# Antibody side chains against a Solirubrobacterales zinc-finger protein

The target was a transcription factor zinc-finger domain-containing protein from Solirubrobacterales, possibly just one domain of it.

Target sequence: MGTFGLLHCTGAGCAAPDVPLTVGPGFLVERVVRACGGCGRARSVGADPAGAPDEPCPDCGATAVRVDAALERLVTGRTATVPCSRCGAPLTWQFRGLWD

Starting antibody Fv, numbered sequentially along each chain: VH: QVQLVQSGAEVKKPGSSVKVSCKASGGIFSIFAIGWVRQAPGQGLEWVGSVFPRSGRTNYARKFQGRVTITADKSSNIAYMELTSLRFEDTAVYYCARINNEPIDDSGYYYYTHLDVWGQGTTVTVSS VL: QSALTQPPSASGSPGQSVTISCTGTYNDIGGHNLVSWYQQHAGKVPKLMIFEVSKRPSGVPDRFSGSKSGNTASLTVSGLQAEDEADYYCSSINSITLKWVFGGGTKLTVL

Structure prediction before any mutation:
Amino acid sequence: MGTFGLLHCTGAGCAAPDVPLTVGPGFLVERVVRACGGCGRARSVGADPAGAPDEPCPDCGATAVRVDAALERLVTGRTATVPCSRCGAPLTWQFRGLWD
Amino acid sequence: QVQLVQSGAEVKKPGSSVKVSCKASGGIFSIFAIGWVRQAPGQGLEWVGSVFPRSGRTNYARKFQGRVTITADKSSNIAYMELTSLRFEDTAVYYCARINNEPIDDSGYYYYTHLDVWGQGTTVTVSS
Amino acid sequence: QSALTQPPSASGSPGQSVTISCTGTYNDIGGHNLVSWYQQHAGKVPKLMIFEVSKRPSGVPDRFSGSKSGNTASLTVSGLQAEDEADYYCSSINSITLKWVFGGGTKLTVL
């Protein structure tokens, strides 16, 4: 069973919106989190070998993604430091509920 | 409105098994998550486990792992909890409950947070 | 692993306020906002009173309120009435194990 959460910037006064992400096993698909290849925004993508996003990046339009181990640790509730791409302050993972 | 109706009381011997049913009416059963909570006489609420009927995925409390099987039948809108190798301390009221489903935008997926609709409970008594 | 810790009992006179605490870990409570509170009258089924720390379902009186500070959630019943005499349970989901956890329950007596 997977999770739903929000990736939140802790920077005082940062205007970056929360990023909603689905992570882990759900109905018909397992999700992993990747960094956008264009801008670094977190993306939930299918865990299959092709691992491509369903849509272009909402921030920059890129279709490529890359593995980011710190980001993967953060969204699975483990200790990690991931800087906000807009202000450099640490991101935090806000668990919102179970996902399937 | 969503309603959950459970099967009737059971009297069982130690070492046997029990299977409690939970029939849902109203709403869309396939997108529910169904949780099972038990309460021994004079005791508090205790989590047993859950099922997501759409995927069949389960999540069991560690205490019950290996003895409990939770299933869902989408065609009949019934969830089941089966507990095996019954002991005297399994004597309890067993509740099913819907885990509230919230949409994730227009994606067709949901997330689940709390127990908003409860069945009437099924008393299971284990005695020799 | 971790049950949520509640006082076994609480009491108040009609019209007073009573607060029931619920303590867990960061992964149970402090790191997210998924605490729920359930009321159970003797011989009855549990009823959802508070979800997501502080939200009330439709039909729950506004004298029931919830809050959280650090790893401790609180249910406050203000303007206490005789019908509030019941057992109260907190619940949450552990963010690592993804399992529900319940508090041991608090028997609220209205004096």
């Amino acid at each position: 069973m997977g999770t739903f959460g929000l990736l939140h910037c802790t920077g005082a006064g940062c205007a970056a919106p929360d990023v909603p992400l689905t992570v882990g096993p759900g109905f018909l698909v397992e999700r992993v989190v990747r960094a956008c290849g264009g801008c670094g925004r977190a993306r939930s993508v299918g865990a299959d070998p092709a691992g491509a996003p369903d849509e272009p990046c909402p921030d920059c339009g890129a279709t490529a993604v890359r593995v980011d181990a710190a980001l993967e640790r953060l969204v699975t509730g483990r200790t990690a430091t991931v800087p906000c791409s807009r202000c450099g302050a640490p991101l935090t993972w806000q668990f919102r509920g179970l996902w399937d | 409105q969503v309603q959950l109706v459970q099967s009737g009381a059971e009297v069982k011997k130690p070492g046997s098994s029990v299977k409690v049913s939970c029939k849902a009416s109203g709403g869309i059963f396939s997108i529910f998550a169904i949780g099972w909570v038990r309460q021994a006489p004079g005791q508090g609420l205790e989590w047993v486990g859950s099922v997501f009927p759409r995927s069949g995925r389960t999540n069991y409390a560690r205490k019950f792992q290996g003895r409990v099987t939770i299933t869902a039948d989408k065609s009949s809108n019934i969830a089941y909890m089966e507990l095996t190798s019954l002991r005297f301390e399994d004597t309890a009221v067993y509740y099913c409950a819907r885990i509230n489903n919230e949409p994730i935008d227009d994606s067709g997926y949901y997330y689940y947070t709390h127990l908003d609709v409860w069945g009437q409970g099924t008393t299971v008594t284990v005695s020799s | 692993q971790s049950a949520l810790t509640q006082p076994p009992s609480a009491s108040g006179s009609p019209g007073q306020s009573v607060t029931i605490s619920c303590t867990g870990t960061y992964n149970d409570i402090g790191g997210h906002n998924l605490v729920s509170w359930y009321q159970q009258h003797a011989g009855k089924v549990p009823k959802l009173m508070i979800f997501e720390v502080s939200k009330r379902p439709s039909g729950v009186p506004d004298r029931f309120s919830g809050s959280k500070s650090g790893n401790t959630a609180s249910l406050t019943v203000s303007g206490l009435q005789a019908e509030d005499e019941a057992d109260y349970y907190c619940s949450s989901i552990n963010s690592i194990t993804l399992k529900w956890v319940f508090g041991g329950g608090t028997k609220l007596t209205v004096l």

All structures and binding effects described here were predicted by computer, and none was measured in a laboratory.

## The CDR-H2 and CDR-H3 loops

When VH R54V + VH Y111E + VL S95M went into the starting binder, predicted affinity fell sharply. VH R54 had rested against target F27, VH Y111 against target F4 and R96, and VL S95 against target F95. The new complex could not be modelled reliably. A charged glutamate beside the target's phenylalanine was one plausible cost.

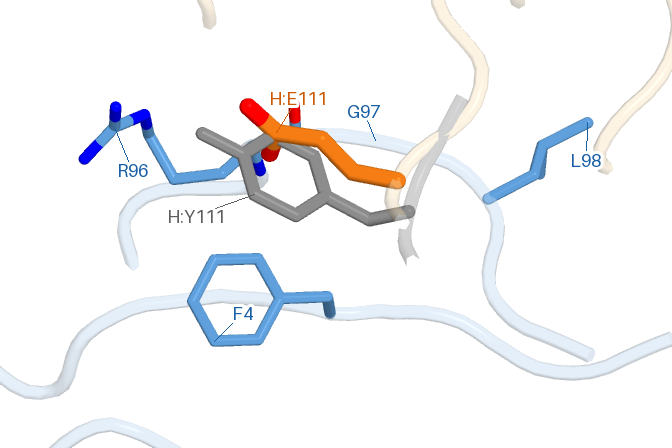
VH Y111E is shown with target F4, R96, G97 and L98, with the old side chain gray, the new one orange and target residues blue. Only one of the repeated predictions is pictured each time, with dashes for its possible hydrogen bonds; the text goes by what most predictions agree on, which may be fewer bonds.

VH F52R + VH Y109M + VH Y112V rendered the binder far less potent in the prediction. VH F52 had covered target M1 and D100, while VH Y109 touched target F27, V29 and W99 and hydrogen-bonded to the F27 backbone. VH Y112 lay against target L98, their backbones hydrogen-bonded. No dependable pose emerged, perhaps because so much aromatic surface disappeared at once.

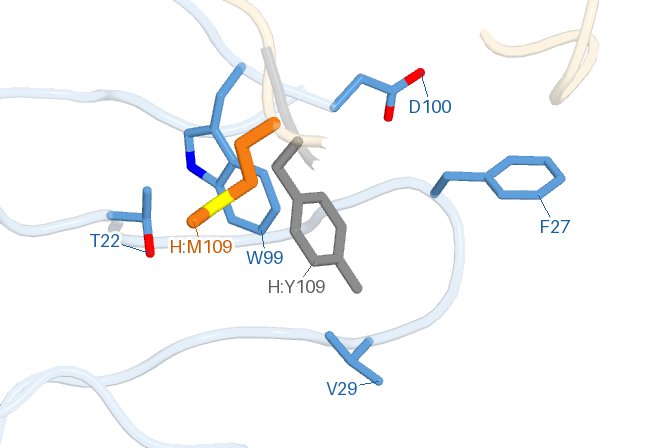
VH Y109M is shown with target T22, F27, V29, W99 and D100.

The VH F52H + VH R54N + VH Y111I design was predicted to bind worse than the starting binder. VH H52 and N54 kept their predecessors' partners. VH I111 still met target F4 but exchanged target R96 for G97 and L98, suggesting that a branched side chain lacked the ring's reach. The unedited VH Y109 also lost hold of target F27 and V29.

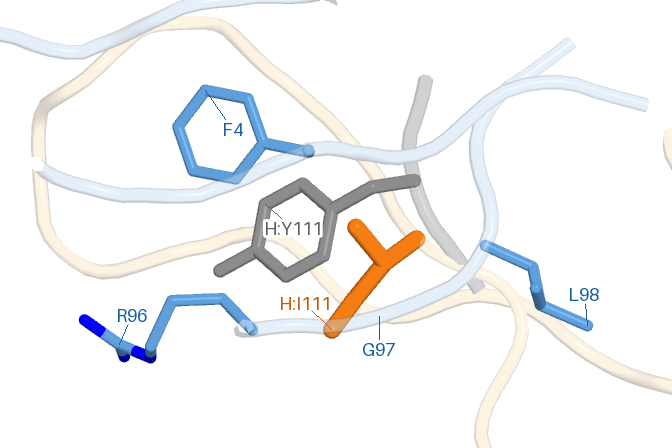
VH Y111I is shown with target F4, R96, G97 and L98.

Computed affinity following VH S55L + VH N59V + VL I93Y turned out much lower, so the starting binder remained the current lead. VH S55 had hydrogen-bonded to target D100, VH N59 had grazed target M1, and VL I93 had nestled against target F95 and L98. The new arrangement was unresolved, but leucine could not supply serine's hydroxyl, and tyrosine may have crowded the isoleucine's site.

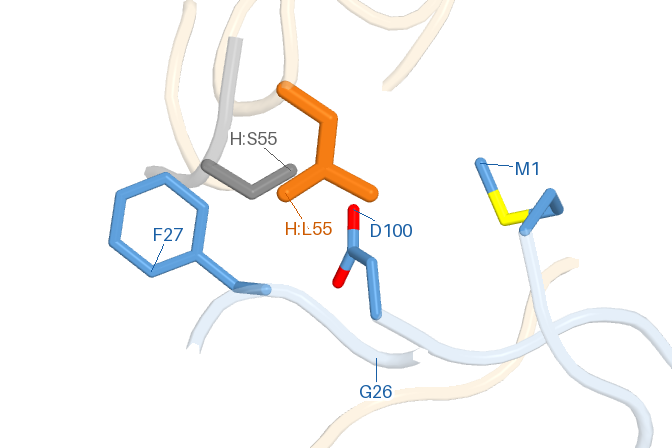
VH S55L is shown with target M1, G26, F27 and D100.

## The edges of CDR-H3 and CDR-L3

Following VH I99V + VL I96Q, the modelled complex showed improved binding, and this design became the current lead. Neither residue at VH 99 touched the target consistently, and the polar VL Q96 gave up the isoleucine's contact with target G77. The contacts did not explain the gain.

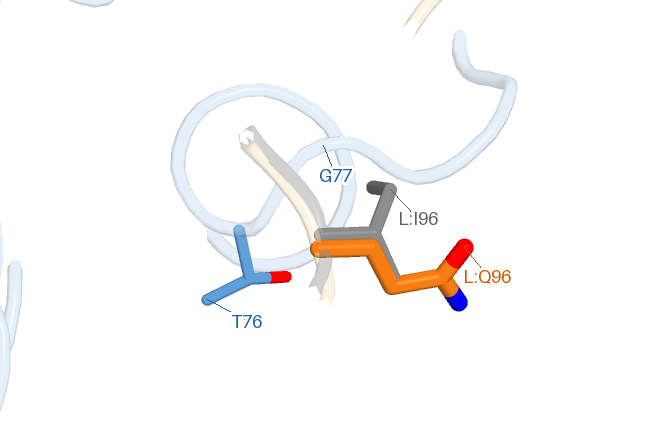
VL I96Q is shown with target T76 and G77.

VH E102Y + VH Y110W + VL W100F improved predicted affinity, and all were carried forward. VH 102 had no lasting target contact before or after, and VH W110 only skimmed target L98, W99 and D100, as the tyrosine had. The smaller VL F100 loosened the contact with target L98. Better support of the loops was conceivable, but the contacts offered no explanation.

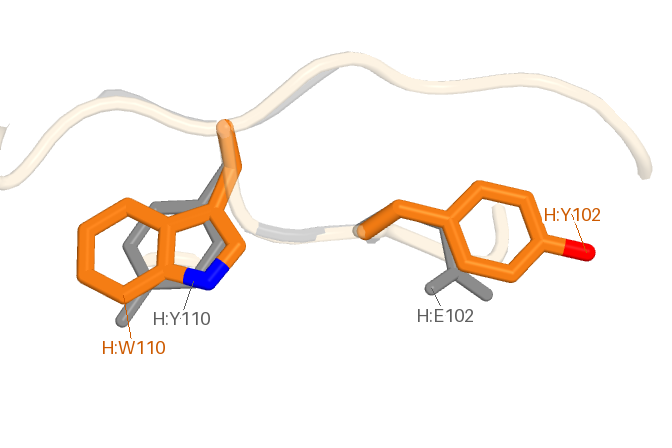
VH Y110W and VH E102Y are shown, with no target residue near enough to draw.

## Around target F4, L98 and D100

With VH W110N + VH Y111S in the current lead, expected affinity dropped steeply. The light touch of VH W110 and the packing of VH Y111 against target F4 and R96 gave way to an uncertain pose. Small polar side chains probably could not fill the space left by neighbouring rings.

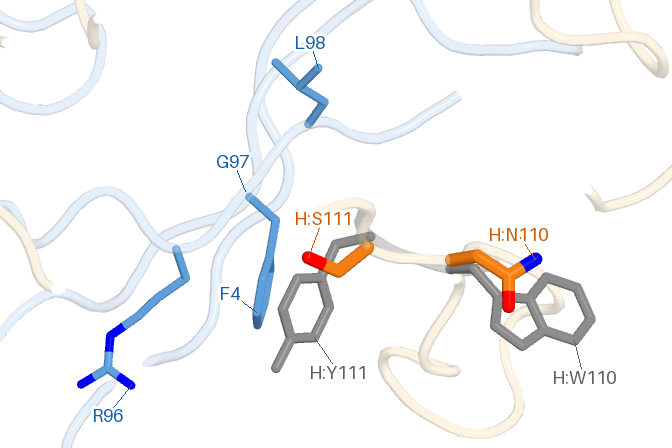
VH Y111S and VH W110N are shown with target F4, R96, G97 and L98.

VH R57N + VH Y111V appeared in the model to make the binder much less potent than the current lead. VH R57 had lain along target M1 and P25, hydrogen-bonded to the target G26 backbone and formed a salt bridge with target D100. The shorter, neutral asparagine managed only a hydrogen bond to that aspartate. VH V111 touched target F4 and G97 but missed R96, so either edit could have contributed.

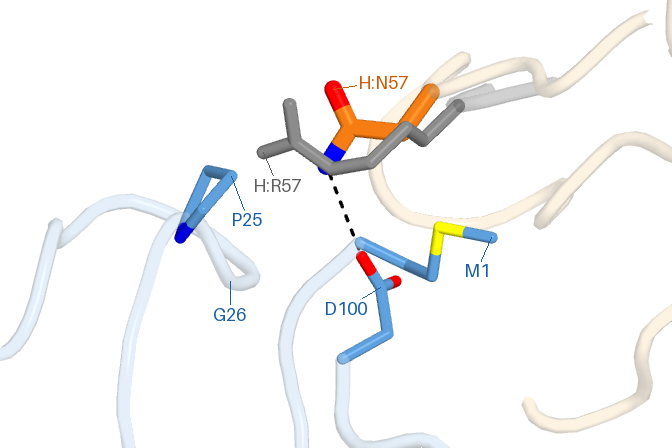
VH R57N is shown with target M1, P25, G26 and D100.

As for the VH Y109G + VH Y111F + VL L98S design, it was expected to bind far worse. Glycine at VH 109 gave up target F27 and W99. VL L98 had fitted among target M1, T3, F95 and L98, whereas serine lost F95 and only brushed the rest. VH F111 preserved the tyrosine's contacts, making the other edits likelier causes.

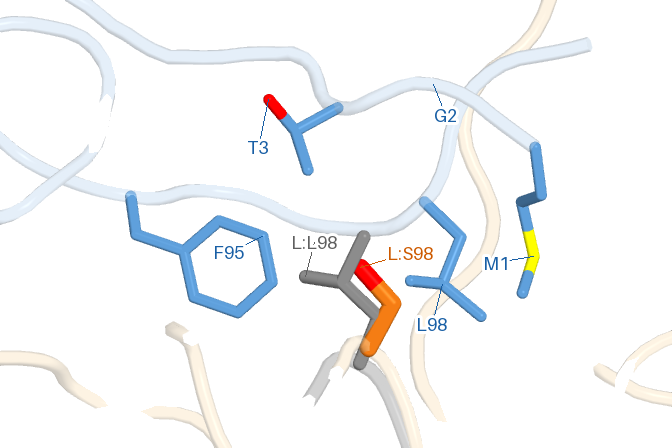
VL L98S is shown with target M1, G2, T3, F95 and L98.

## Around target R31, G77 and W99

Predicted affinity after VH P53V + VH D106E + VH S107G came out higher, making this the current lead. None of the old residues had engaged the target steadily. VH E106 now formed a salt bridge with target R31, plausibly because glutamate reaches farther than aspartate, while VH Y109 let go of target F27. VH V53 and G107 made no persistent contact but might have altered loop shape, so the bridge could not take sole credit.

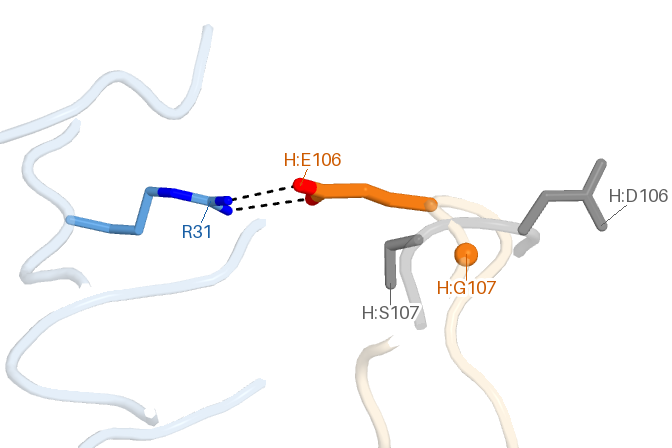
VH D106E and VH S107G are shown with target R31, the old binder superimposed on the new pose.

After VL Q96I + VL F100W, the complex showed essentially unchanged computed binding, and the current lead was kept. These reversions restored the contact of VL I96 with target G77 and the closer fit of VL W100 against target L98. Those contacts apparently mattered little, hinting that the earlier gains owed more to the accompanying VH edits.

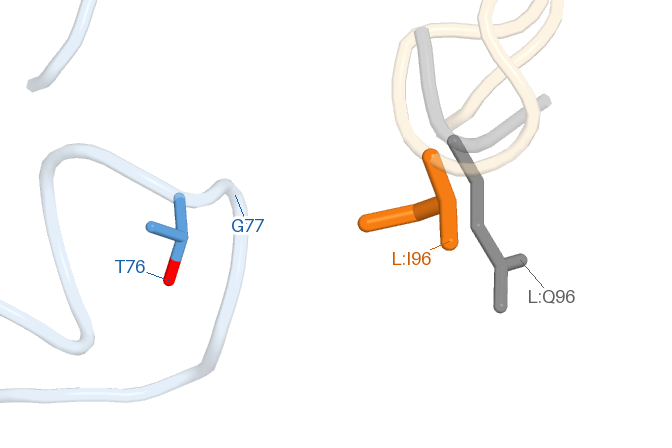
VL Q96I is shown with target T76 and G77.

VH S55R + VH Y109G + VH Y111H greatly weakened predicted affinity. The edits removed the serine that bonded to target D100 and the tyrosines that met target V29 and W99 and target F4 and R96. No trustworthy pose remained. Arginine can pair with aspartate, but its bulk may not have suited a serine's site, and glycine offered no side chain for packing.

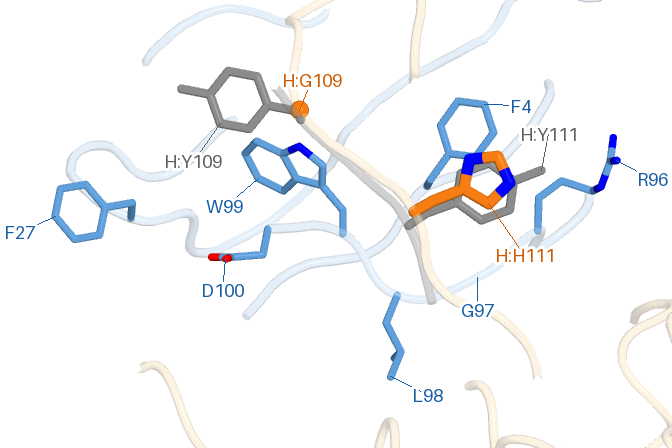
VH Y111H and VH Y109G are shown with target F4, F27, R96, G97, L98, W99 and D100.

When VH Y109E + VL S95T + VL L98Y were introduced, modelled affinity roughly held, and the current lead stayed. VH E109 kept target W99, lost V29 and took over the salt bridge to target R31 from VH E106, so the charge pair merely moved. VL T95 still touched target F95, while VL Y98 lost it but retained target M1, T3 and L98. The edits may have been individually tolerated or may have offset one another.

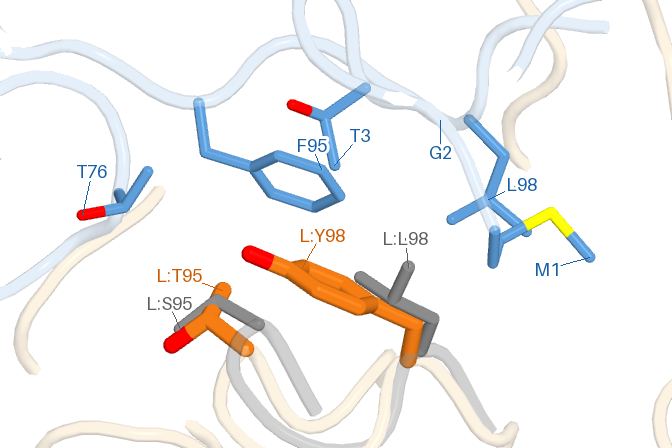
VL L98Y and VL S95T are shown with target M1, G2, T3, T76, F95 and L98.

## The VL loops beside target F95

VL H32L + VL L98Q left the binder far less potent, by prediction, than the current lead. VL L32 met target F95 as the histidine had, while VL Q98 kept target T3 and L98 but lost M1 and F95. Since tyrosine at VL 98 had also lost target F95 without an overall penalty, glutamine's polarity, the missing target M1 contact or the loss of the histidine ring seemed likelier reasons.

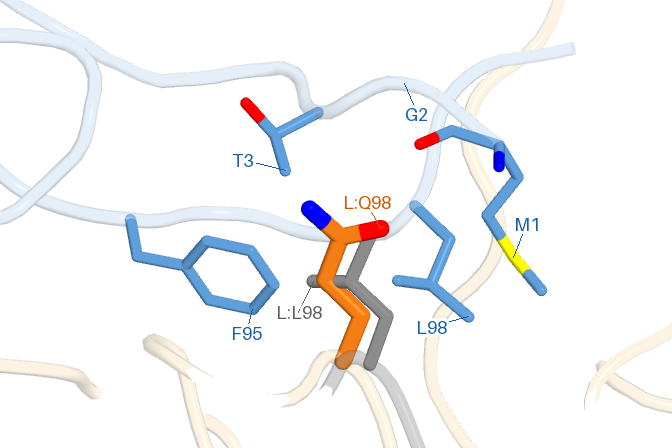
VL L98Q is shown with target M1, G2, T3, F95 and L98.

The VH Y111D + VL I93L + VL S95N design bound much worse in the calculation. VL I93 and S95 had both contacted target F95, and the new complex could not be placed with confidence. Aspartate at VH 111 might seem a match for target R96, but it removed the ring that had also covered target F4.

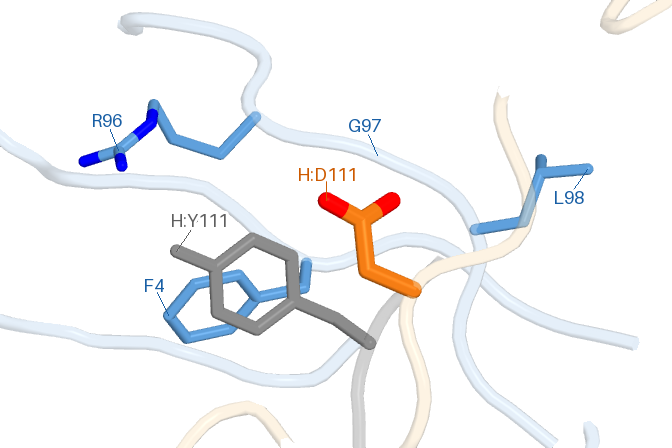
VH Y111D is shown with target F4, R96, G97 and L98.

Expected affinity with VH R57W + VL L34D + VL F100D proved far lower. Tryptophan could not reproduce the salt bridge from VH R57 to target D100. Aspartates replaced VL L34, which had leaned on target F95 and R96, and VL F100, near target L98. The pose was too uncertain to interpret, though burying charges in hydrophobic surroundings is generally costly.

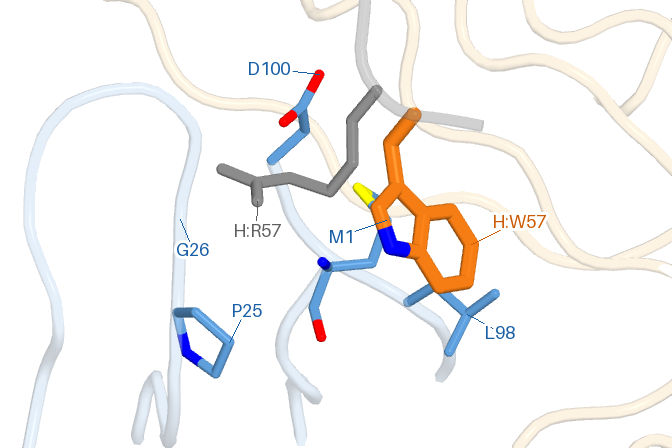
VH R57W is shown with target M1, P25, G26, L98 and D100.

## The VH aromatic side chains

Following VH W110F + VH Y111V, the complex showed impaired binding in the model. VH F110 kept the tryptophan's glancing contacts, VH V111 again traded target R96 for G97, and VH R57 shifted from target M1 to P25. The decline was milder than when VH Y111V accompanied VH R57N, suggesting that the arginine mattered, although the backgrounds differed.

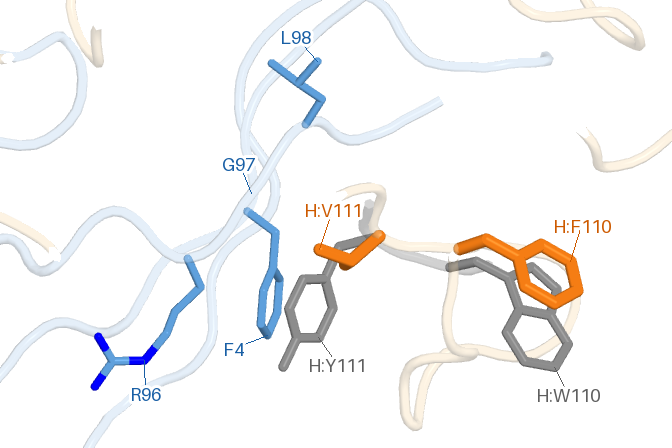
VH Y111V and VH W110F are shown with target F4, R96, G97 and L98.

VH F52R + VH Y109E severely weakened computed affinity. VH F52 had by now touched target M1, L98 and D100, but arginine kept only D100. VH E109 again retained target W99 and replaced VH E106 as the partner of target R31. Because that edit had been tolerated in another combination, the lost hydrophobic packing at VH 52 was the likelier cause.

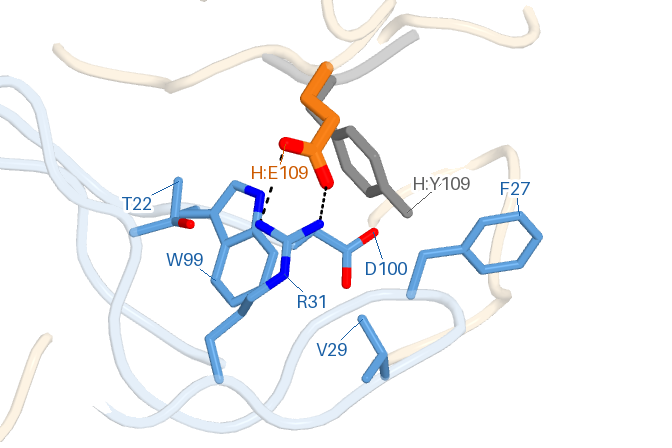
VH Y109E is shown with target T22, F27, V29, R31, W99 and D100.

## What the target wanted from a binder

The best design carried VH P53V + I99V + E102Y + D106E + S107G + Y110W and VL I96Q + W100F. It was predicted to bind far better than the starting binder, with a confidently modelled interface.

Its sequence: VH: QVQLVQSGAEVKKPGSSVKVSCKASGGIFSIFAIGWVRQAPGQGLEWVGSVFVRSGRTNYARKFQGRVTITADKSSNIAYMELTSLRFEDTAVYYCARVNNYPIDEGGYWYYTHLDVWGQGTTVTVSS VL: QSALTQPPSASGSPGQSVTISCTGTYNDIGGHNLVSWYQQHAGKVPKLMIFEVSKRPSGVPDRFSGSKSGNTASLTVSGLQAEDEADYYCSSINSQTLKFVFGGGTKLTVL

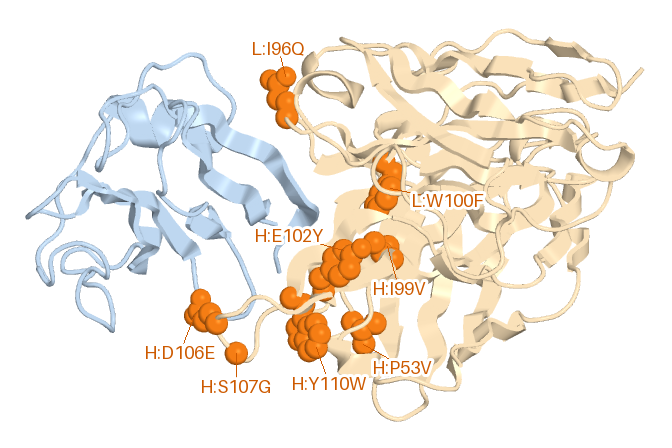
The whole complex is shown with the target pale blue, the binder pale orange and side chains that differ from the start as orange spheres.

The predictions favored keeping the central contacts and editing around them, although grouped edits left individual contributions uncertain. That meant a ring at VH 111 spanning target F4 and R96, phenylalanine at VH 52 against target M1 and L98, and VH Y112 pairing with the target L98 backbone. Target F95 was surrounded by VL H32, L34, I93, a small residue at VL 95 and a sizeable, largely hydrophobic one at VL 98.

Polar contacts were favored at target D100, served by VH R57 and the hydroxyl of VH S55, and at target R31, reached by a glutamate at VH 106 or 109. Tyrosine or glutamate at VH 109 preserved the contact with target W99. The predictions disfavored designs with glycine at VH 109, bulk at VH 55, a replacement for VH R57, or small, polar or charged residues in place of the central hydrophobic side chains, even with an opposite charge nearby.